# Fitting a nanobody to the helices, strands and loops of IacB

A tryptophan on a loop of the bacterial protein IacB marked one side of the site addressed by this nanobody. The rest comprised a run of aspartates and a largely hydrophobic surface built from helices and strands. All structures and outcomes here came from computation, and none was measured in an experiment.

Target sequence: MTTTQSAVPPNPTPAAGQPSTGPLRTLFCIGVTQDFFAADDALRATVAAAILPAFDRLGERFGVHVLGTLDDDQLMVGATTAWPWTSYILADVPDLQTASAVCGIVRDTPVGDSRLWRYLRIEARVGRPLFFGTN

Starting nanobody: EVQLVESGGGLVQPGGSLRLSCAASGFISSRSFMGWFRQAPGQEREFVAAIQSNGGATDYSDSAEGRFTISRDNAKNTVYLQMNSLKPEDTGVYFCARLRHTFSNKLDRVWGQGTQVTVSS

This is the structural model for those sequences.
């Protein structure tokens, strides 16, 4: 959150702790495992029900800023290079530890007699905003 | 509505080969996968192999890796499973499936009717 400067200019002094100089543009890629495909309908429903609360309120829980989400289930144009990924969360994260903590959701979420990681995989692609395609 | 029709099952001796076919009717998204599952009596269906509908990525269970090959004919909307070095434990009903990576379990698999494969001496 950027501090608003009052009228004497020139130069806004950046707020202490300002993330605008360093947030990491991160793409979280989410897919399923073979165990998800092999699971019966009841277990698959349990996995699906666990996903929403597992990834809810990422801002409050991790201090990330979610910019958008999508799945690519409608259509892929071009050659696929993204097996097994189907779902994506684009966010600004404050540091690499936070990106790692978000990926840890799959280890930390109980599902049935196991954890979400048995059925979902996640990775983070951590970078910077592009210098092109920006509005 | 997607409908799937399997064919090519039969009786074969151990060490033999079979080629299963799955003809799909209806629209299959390029991001969908087509796959094969099998079920022995008293067992749950188990994953065998999958191929992305545009012919790119494949995936195999441990028991299928090295012996089975999944492939597709883009023009015919048909997926094949070449099964070599068959063993008695491969016996079961083989089901074709359209797979999606969505997290809704009701929309993520459409099943065919199945074709019987029996491997016995």
């Amino acid at each position: 959150m950027t501090t608003t400067q009052s009228a004497v200019p020139p130069n806004p002094t950046p707020a202490a702790g300002q993330p605008s100089t360093g947030p990491l543009r991160t793409l979280f890629c989410i897919g399923v495992t073979q165990d998800f495909f092999a699971a019966d309908d009841a277990l698959r429903a349990t996995v699906a029900a666990a996903i929403l609360p597992a990834f809810d309120r990422l801002g409050e829980r991790f201090g990330v800023h979610v910019l958008g989400t999508l799945d690519d289930d409608q259509l892929m144009v071009g050659a696929t290079t993204a097996w097994p990924w189907t779902s994506y969360i684009l966010a600004d994260v404050p540091d690499l530890q936070t990106a790692s903590a978000v990926c840890g959701i799959v280890r930390d979420t109980p599902v049935g007699d196991s954890r979400l990681w048995r059925y979902l995989r996640i990775e983070a692609r951590v970078g910077r905003p592009l210098f092109f395609g920006t509005n | 509505e997607v409908q799937l029709v399997e064919s090519g099952g039969g009786l074969v001796q151990p060490g033999g080969s079979l080629r299963l076919s799955c003809a799909a009717s209806g629209f299959i998204s390029s991001r969908s996968f087509m796959g094969w599952f099998r079920q022995a009596p008293g067992q749950e269906r188990e994953f065998v192999a999958a191929i992305q509908s545009n012919g790119g990525a494949t995936d195999y269970s441990d028991s299928a890796e090295g012996r089975f090959t999944i492939s597709r004919d883009n023009a015919k909307n048909t997926v094949y499973l070449q099964m070599n070095s068959l063993k008695p434990e491969d016996t079961g009903v083989y089901f074709c499936a359209r797979l999606r990576h969505t997290f809704s379990n009701k929309l993520d698999r459409v099943w065919g009717q199945g074709t019987q494969v029996t491997v016995s001496s």

Residues are numbered sequentially along each chain, not by an antibody scheme. Each candidate was made from the working design, the best up to that point, and compared with it.

## The charged patch and the tryptophan loop

The first candidate carried D108N/R109F, and predicted affinity fell. In the binder's CDR3, Asp108 had formed a salt bridge with target Arg44, while Arg109 had paired with target Asp41 and hydrogen-bonded to the backbone of target Phe37 and Ala39. Removing both charges probably cost these links, although the candidate could not be placed reliably on IacB.

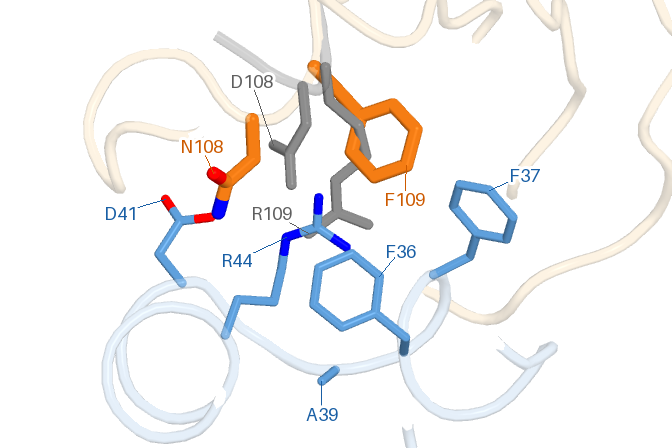
D108N/R109F laid onto the earlier pose near target Phe37, Asp41 and Arg44, with old side chains gray, new ones orange and target residues blue. Throughout, dashed lines are the polar contacts of just the one model drawn; the discussion ignores those that don't recur across predictions.

F33L/N105F was predicted to impair binding. Binder Phe33 in CDR1 had rested against the loop tryptophan, target Trp83, and binder Asn105 in CDR3 against target Ala45. No dependable pose emerged, so a lost aromatic contact and crowding at the small alanine both remained possible causes.

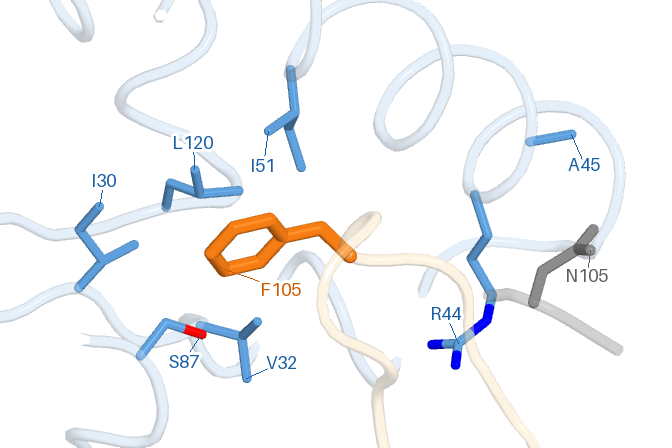
N105F laid onto the earlier pose, with target Arg44, Ala45 and Ile51.

With S29Q/L99I/D108E, the nanobody was less likely to bind, by the model. Binder Ser29 had hydrogen-bonded to the backbone of target Asp73, and binder Leu99 had touched target Phe37. Each edit kept its residue's chemical class, suggesting that reach or shape mattered, but the new arrangement was uncertain.

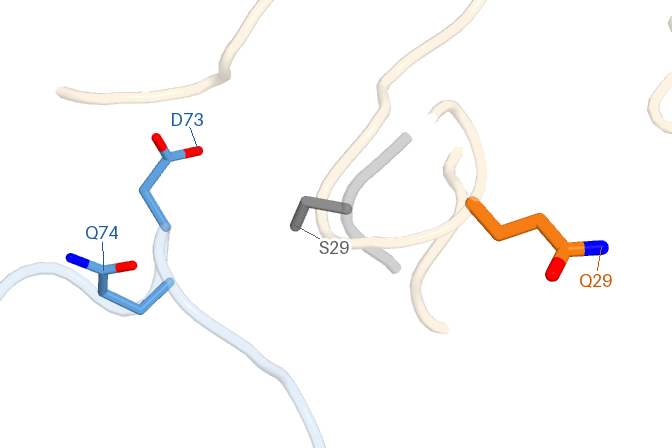
S29Q superimposed on the earlier pose beside target Asp73 and Gln74.

S30E/D108I lowered predicted affinity. Binder Ser30 had hydrogen-bonded to the backbone of target Met76. Glutamate lacks serine's hydroxyl, and isoleucine cannot pair with target Arg44, though without a trustworthy pose neither explanation could be checked.

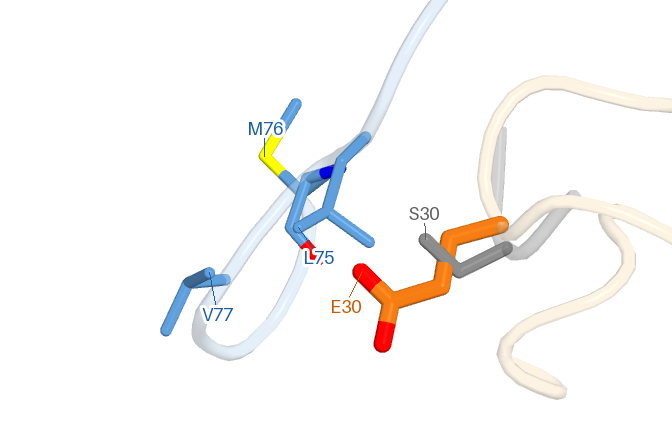
S30E superimposed on the earlier pose beside target Leu75, Met76 and Val77.

## The hydrophobic surface beneath CDR3

Next came R31K/A57L/F103H, for which predicted affinity fell. Binder Arg31 had formed a salt bridge with target Asp72, binder Ala57 had touched target Trp83, and binder Phe103 had lain against target Val32, Ile51 and Leu120. Histidine may have been too polar for those aliphatic neighbours, but the complex was poorly defined. The starting nanobody remained the working design.

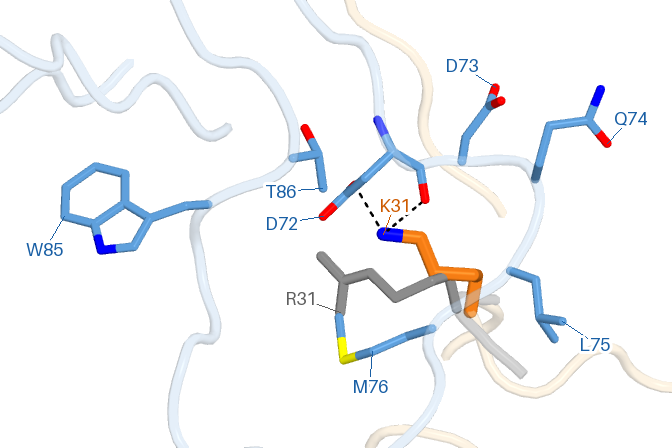
R31K with target Asp72, Asp73, Met76 and Trp85.

With R100P/F103L/K106L, all in CDR3, predicted affinity rose sharply. Binder Leu103 nestled among target Ile30, Ile51, Ser87 and Leu120, and its backbone hydrogen-bonded to target Asp71 and Ser87. Where Lys106 had found no lasting partner, Leu106 met target Phe36 and Ala48. Binder Thr102 and Ser104 also gained hydrogen bonds to target Asp71.

Binder Pro100 only brushed the target, giving up the arginine's salt bridge to target Asp73. The leucines plausibly seated the loop on nonpolar surface while proline restrained its shape, but their shares could not be separated. This candidate became the working design.

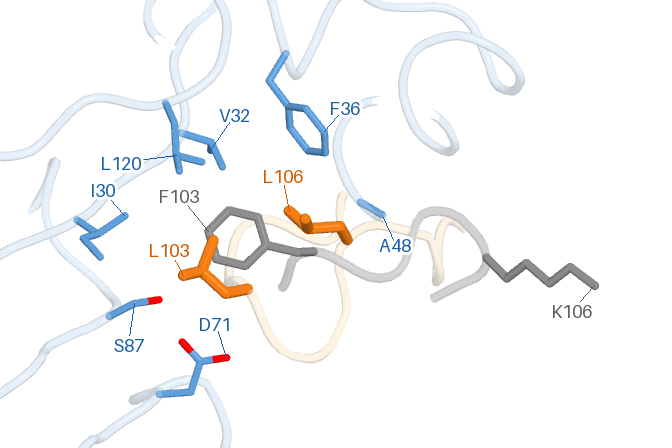
F103L and K106L among target Ile30, Phe36, Ala48, Asp71, Ser87 and Leu120.

L106Y/R109V was predicted to impair binding. Binder Tyr106 kept the leucine's partners and added packing against target Arg44 and Ala45, yet binder Leu103 lost its contact with target Ile30 and its backbone bond to Ser87. The larger ring may have shifted the loop. Binder Val109 also forfeited the salt bridge to target Asp41.

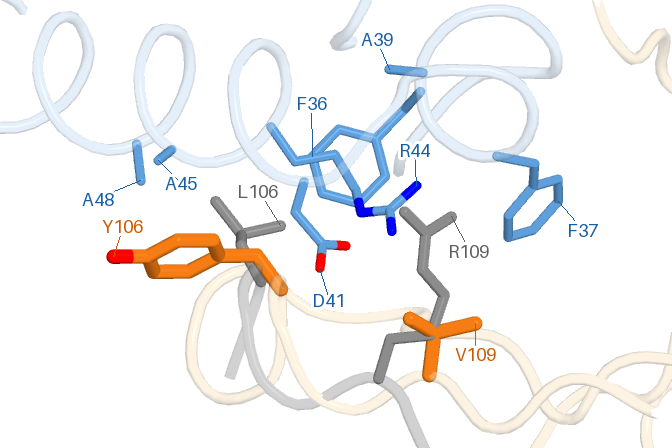
L106Y/R109V with target Phe36, Asp41, Arg44, Ala45 and Ala48.

## CDR1 and the middle of CDR3

S29V/R31G/T102P made the nanobody far less likely to bind, by the model, and left its placement unresolved. Binder Ser29 and Arg31 had made polar contacts along target Asp72 to Gln74, and binder Thr102 had hydrogen-bonded to target Asp71 and Asp73. None of the new side chains could donate a hydrogen bond, which probably suited this acidic stretch poorly.

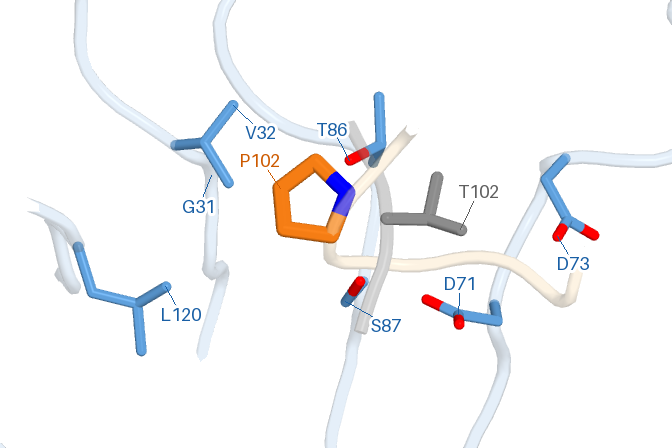
T102P laid onto the earlier pose near target Asp71, Asp73 and Thr86.

After S30I/L106N, predicted affinity fell. The binder's new Ile30 only grazed target Leu75 and lacked serine's bond to target Met76. Binder Asn106 held no stable contact, consistent with a polar amide being a poor match for target Phe36 and Ala48.

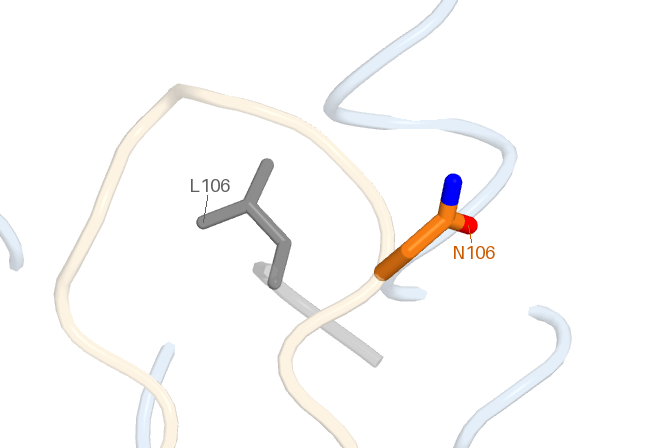
L106N, with the old binder laid onto the new pose.

F27R/N105K/L106F was predicted to impair binding severely. Binder Phe27 had been peripheral, whereas Asn105 had hydrogen-bonded to target Asp73. Phenylalanine at 106 preserved hydrophobicity but may have been too bulky beside target Phe36 and Ala48. No reliable structure was available to distinguish the effects.

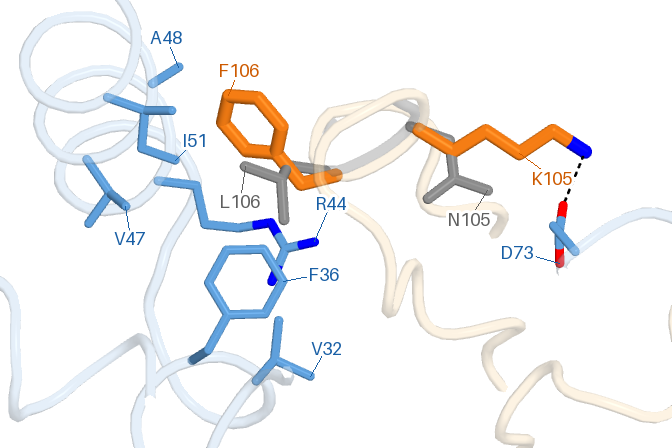
L106F and N105K with target Phe36, Ala48, Ile51 and Asp73.

For F33N/L103K, predicted affinity dropped steeply, and the pose was again uncertain. Binder Phe33 had lain against target Phe37 and Trp83, rings that asparagine could hardly cover. Lysine at binder position 103 would have brought a charge among target Ile30, Ile51 and Leu120, probably at a high cost in shedding water.

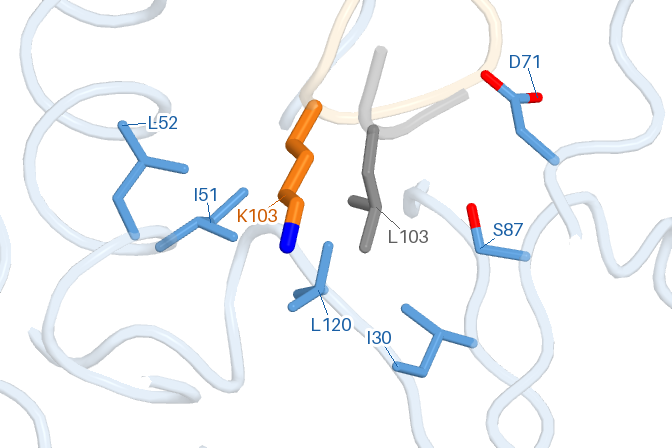
L103K with target Ile30, Ile51, Asp71 and Leu120.

## Around target Phe37 and Arg44

I28T/R109Q was predicted to improve binding. Binder position 28 made no persistent contact before or after. Binder Arg109 had paired with target Asp41 but also sat near the positive Arg44; neutral Gln109 instead hydrogen-bonded to that arginine and to the backbone of target Phe37. Relief of repulsion was a plausible reason, although the edit was not tested alone. Binder Phe33 gained packing against target Met76 and Thr86, while binder Arg31 lost its salt bridge. Both edits entered the working design.

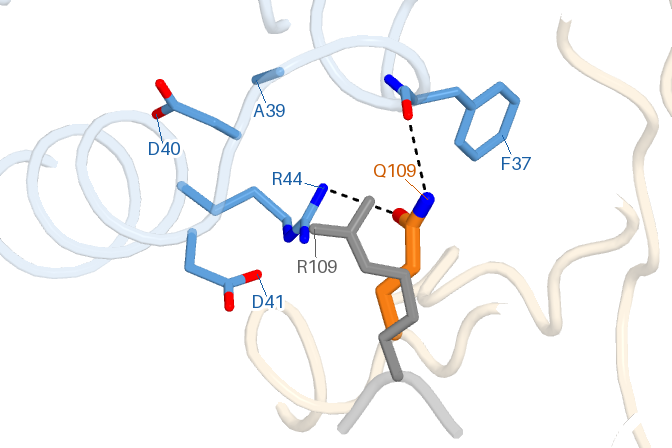
R109Q beside target Phe37, Asp41 and Arg44.

The L99F/H101P candidate was less likely to bind, by the model. Binder Phe99 still touched target Phe37, and binder Pro101 retained the packing and backbone bond to target Thr86, so the local contacts did not explain the result. Farther away, the binder's framework lost contacts from Phe47 to target Phe37 and from Tyr60 to target Gln34, while CDR1 gained others.

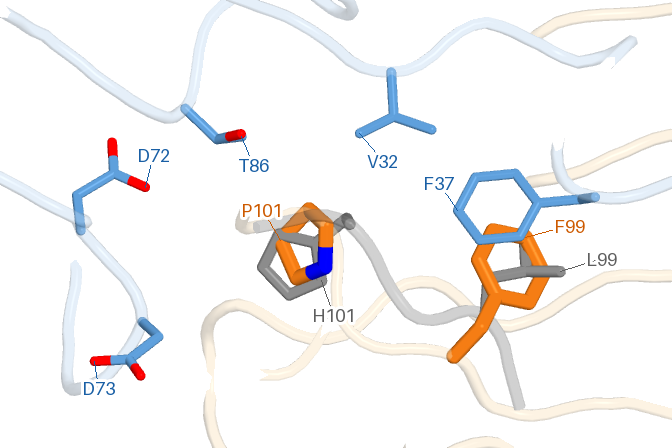
L99F/H101P with target Val32, Phe37 and Thr86.

## The loop from target Met76 to Pro84

With F33W/P100L/L106Y, predicted affinity fell greatly. Binder Trp33 reached target Phe37 but lost Met76 and Trp83. Neither Leu100 nor Tyr106 of the binder engaged the target consistently, and Leu103 lost its backbone bond to target Ser87. Together, the larger side chains may have unseated CDR3.

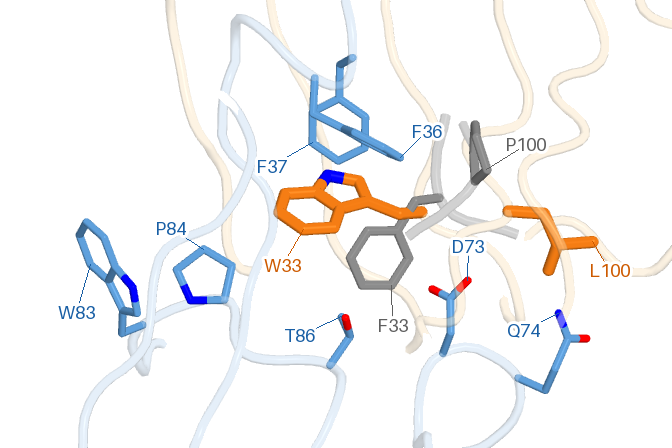
F33W and P100L with target Phe36, Phe37, Trp83, Pro84 and Thr86.

S29F/Q52T made the nanobody more likely to bind, by the model. In CDR2, Gln52 had touched only target Pro84, whereas Thr52 also met target Met76 and Trp83. Its compact, branched side chain may have fitted this nonpolar loop more closely. Binder Asn54 gained contact with target Met76, and binder Arg31 with target Gln74. Binder position 29 had no lasting contact as serine or phenylalanine, leaving its role unclear. Both edits were kept.

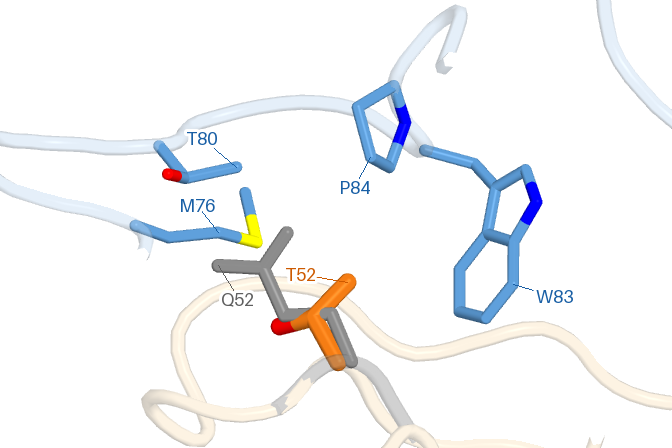
Q52T with target Met76, Thr80, Trp83 and Pro84.

## The interface as a whole

The best design of the series carried I28T/S29F/Q52T/R100P/F103L/K106L/R109Q. Its predicted affinity was far above that of the start, and its interface was modelled with moderate confidence.

Final nanobody: EVQLVESGGGLVQPGGSLRLSCAASGFTFSRSFMGWFRQAPGQEREFVAAITSNGGATDYSDSAEGRFTISRDNAKNTVYLQMNSLKPEDTGVYFCARLPHTLSNLLDQVWGQGTQVTVSS

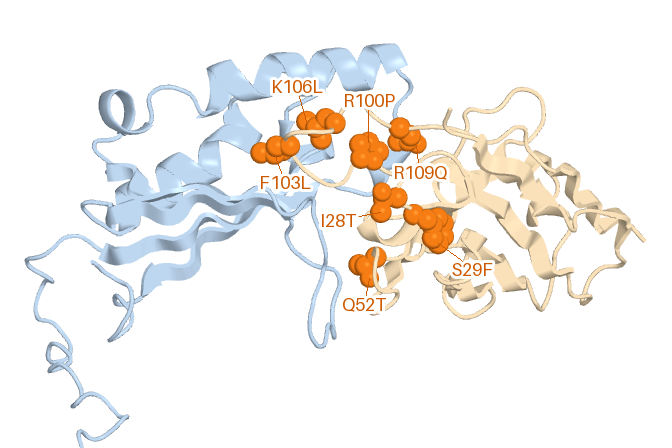
The final complex, with IacB pale blue, the nanobody pale orange and side chains that differ from the start as orange spheres.

The predictions favored medium-sized aliphatic side chains in the binder's CDR3: Leu103 against target Ile30, Ile51 and Leu120, and Leu106 against target Phe36, Ala48 and Ile51. These accompanied proline at binder position 100 and a hydrogen-bonded stretch from His101 to Ser104 along target Asp71, Asp72, Thr86 and Ser87. Around target Trp83, the favored partners were aromatic Phe33 and compact Thr52; beside target Arg44, the choice was neutral, polar Gln109. Binder Phe47, Asp59 and Tyr60 added contacts at target Gln34.

The predictions disfavored candidates with polar or charged residues at binder position 103, polar or aromatic residues at 106, proline at 101 or 102, or replacements for Phe33 and, in the starting design, Asp108. Because every candidate combined edits, each of these preferences remained an inference from the series.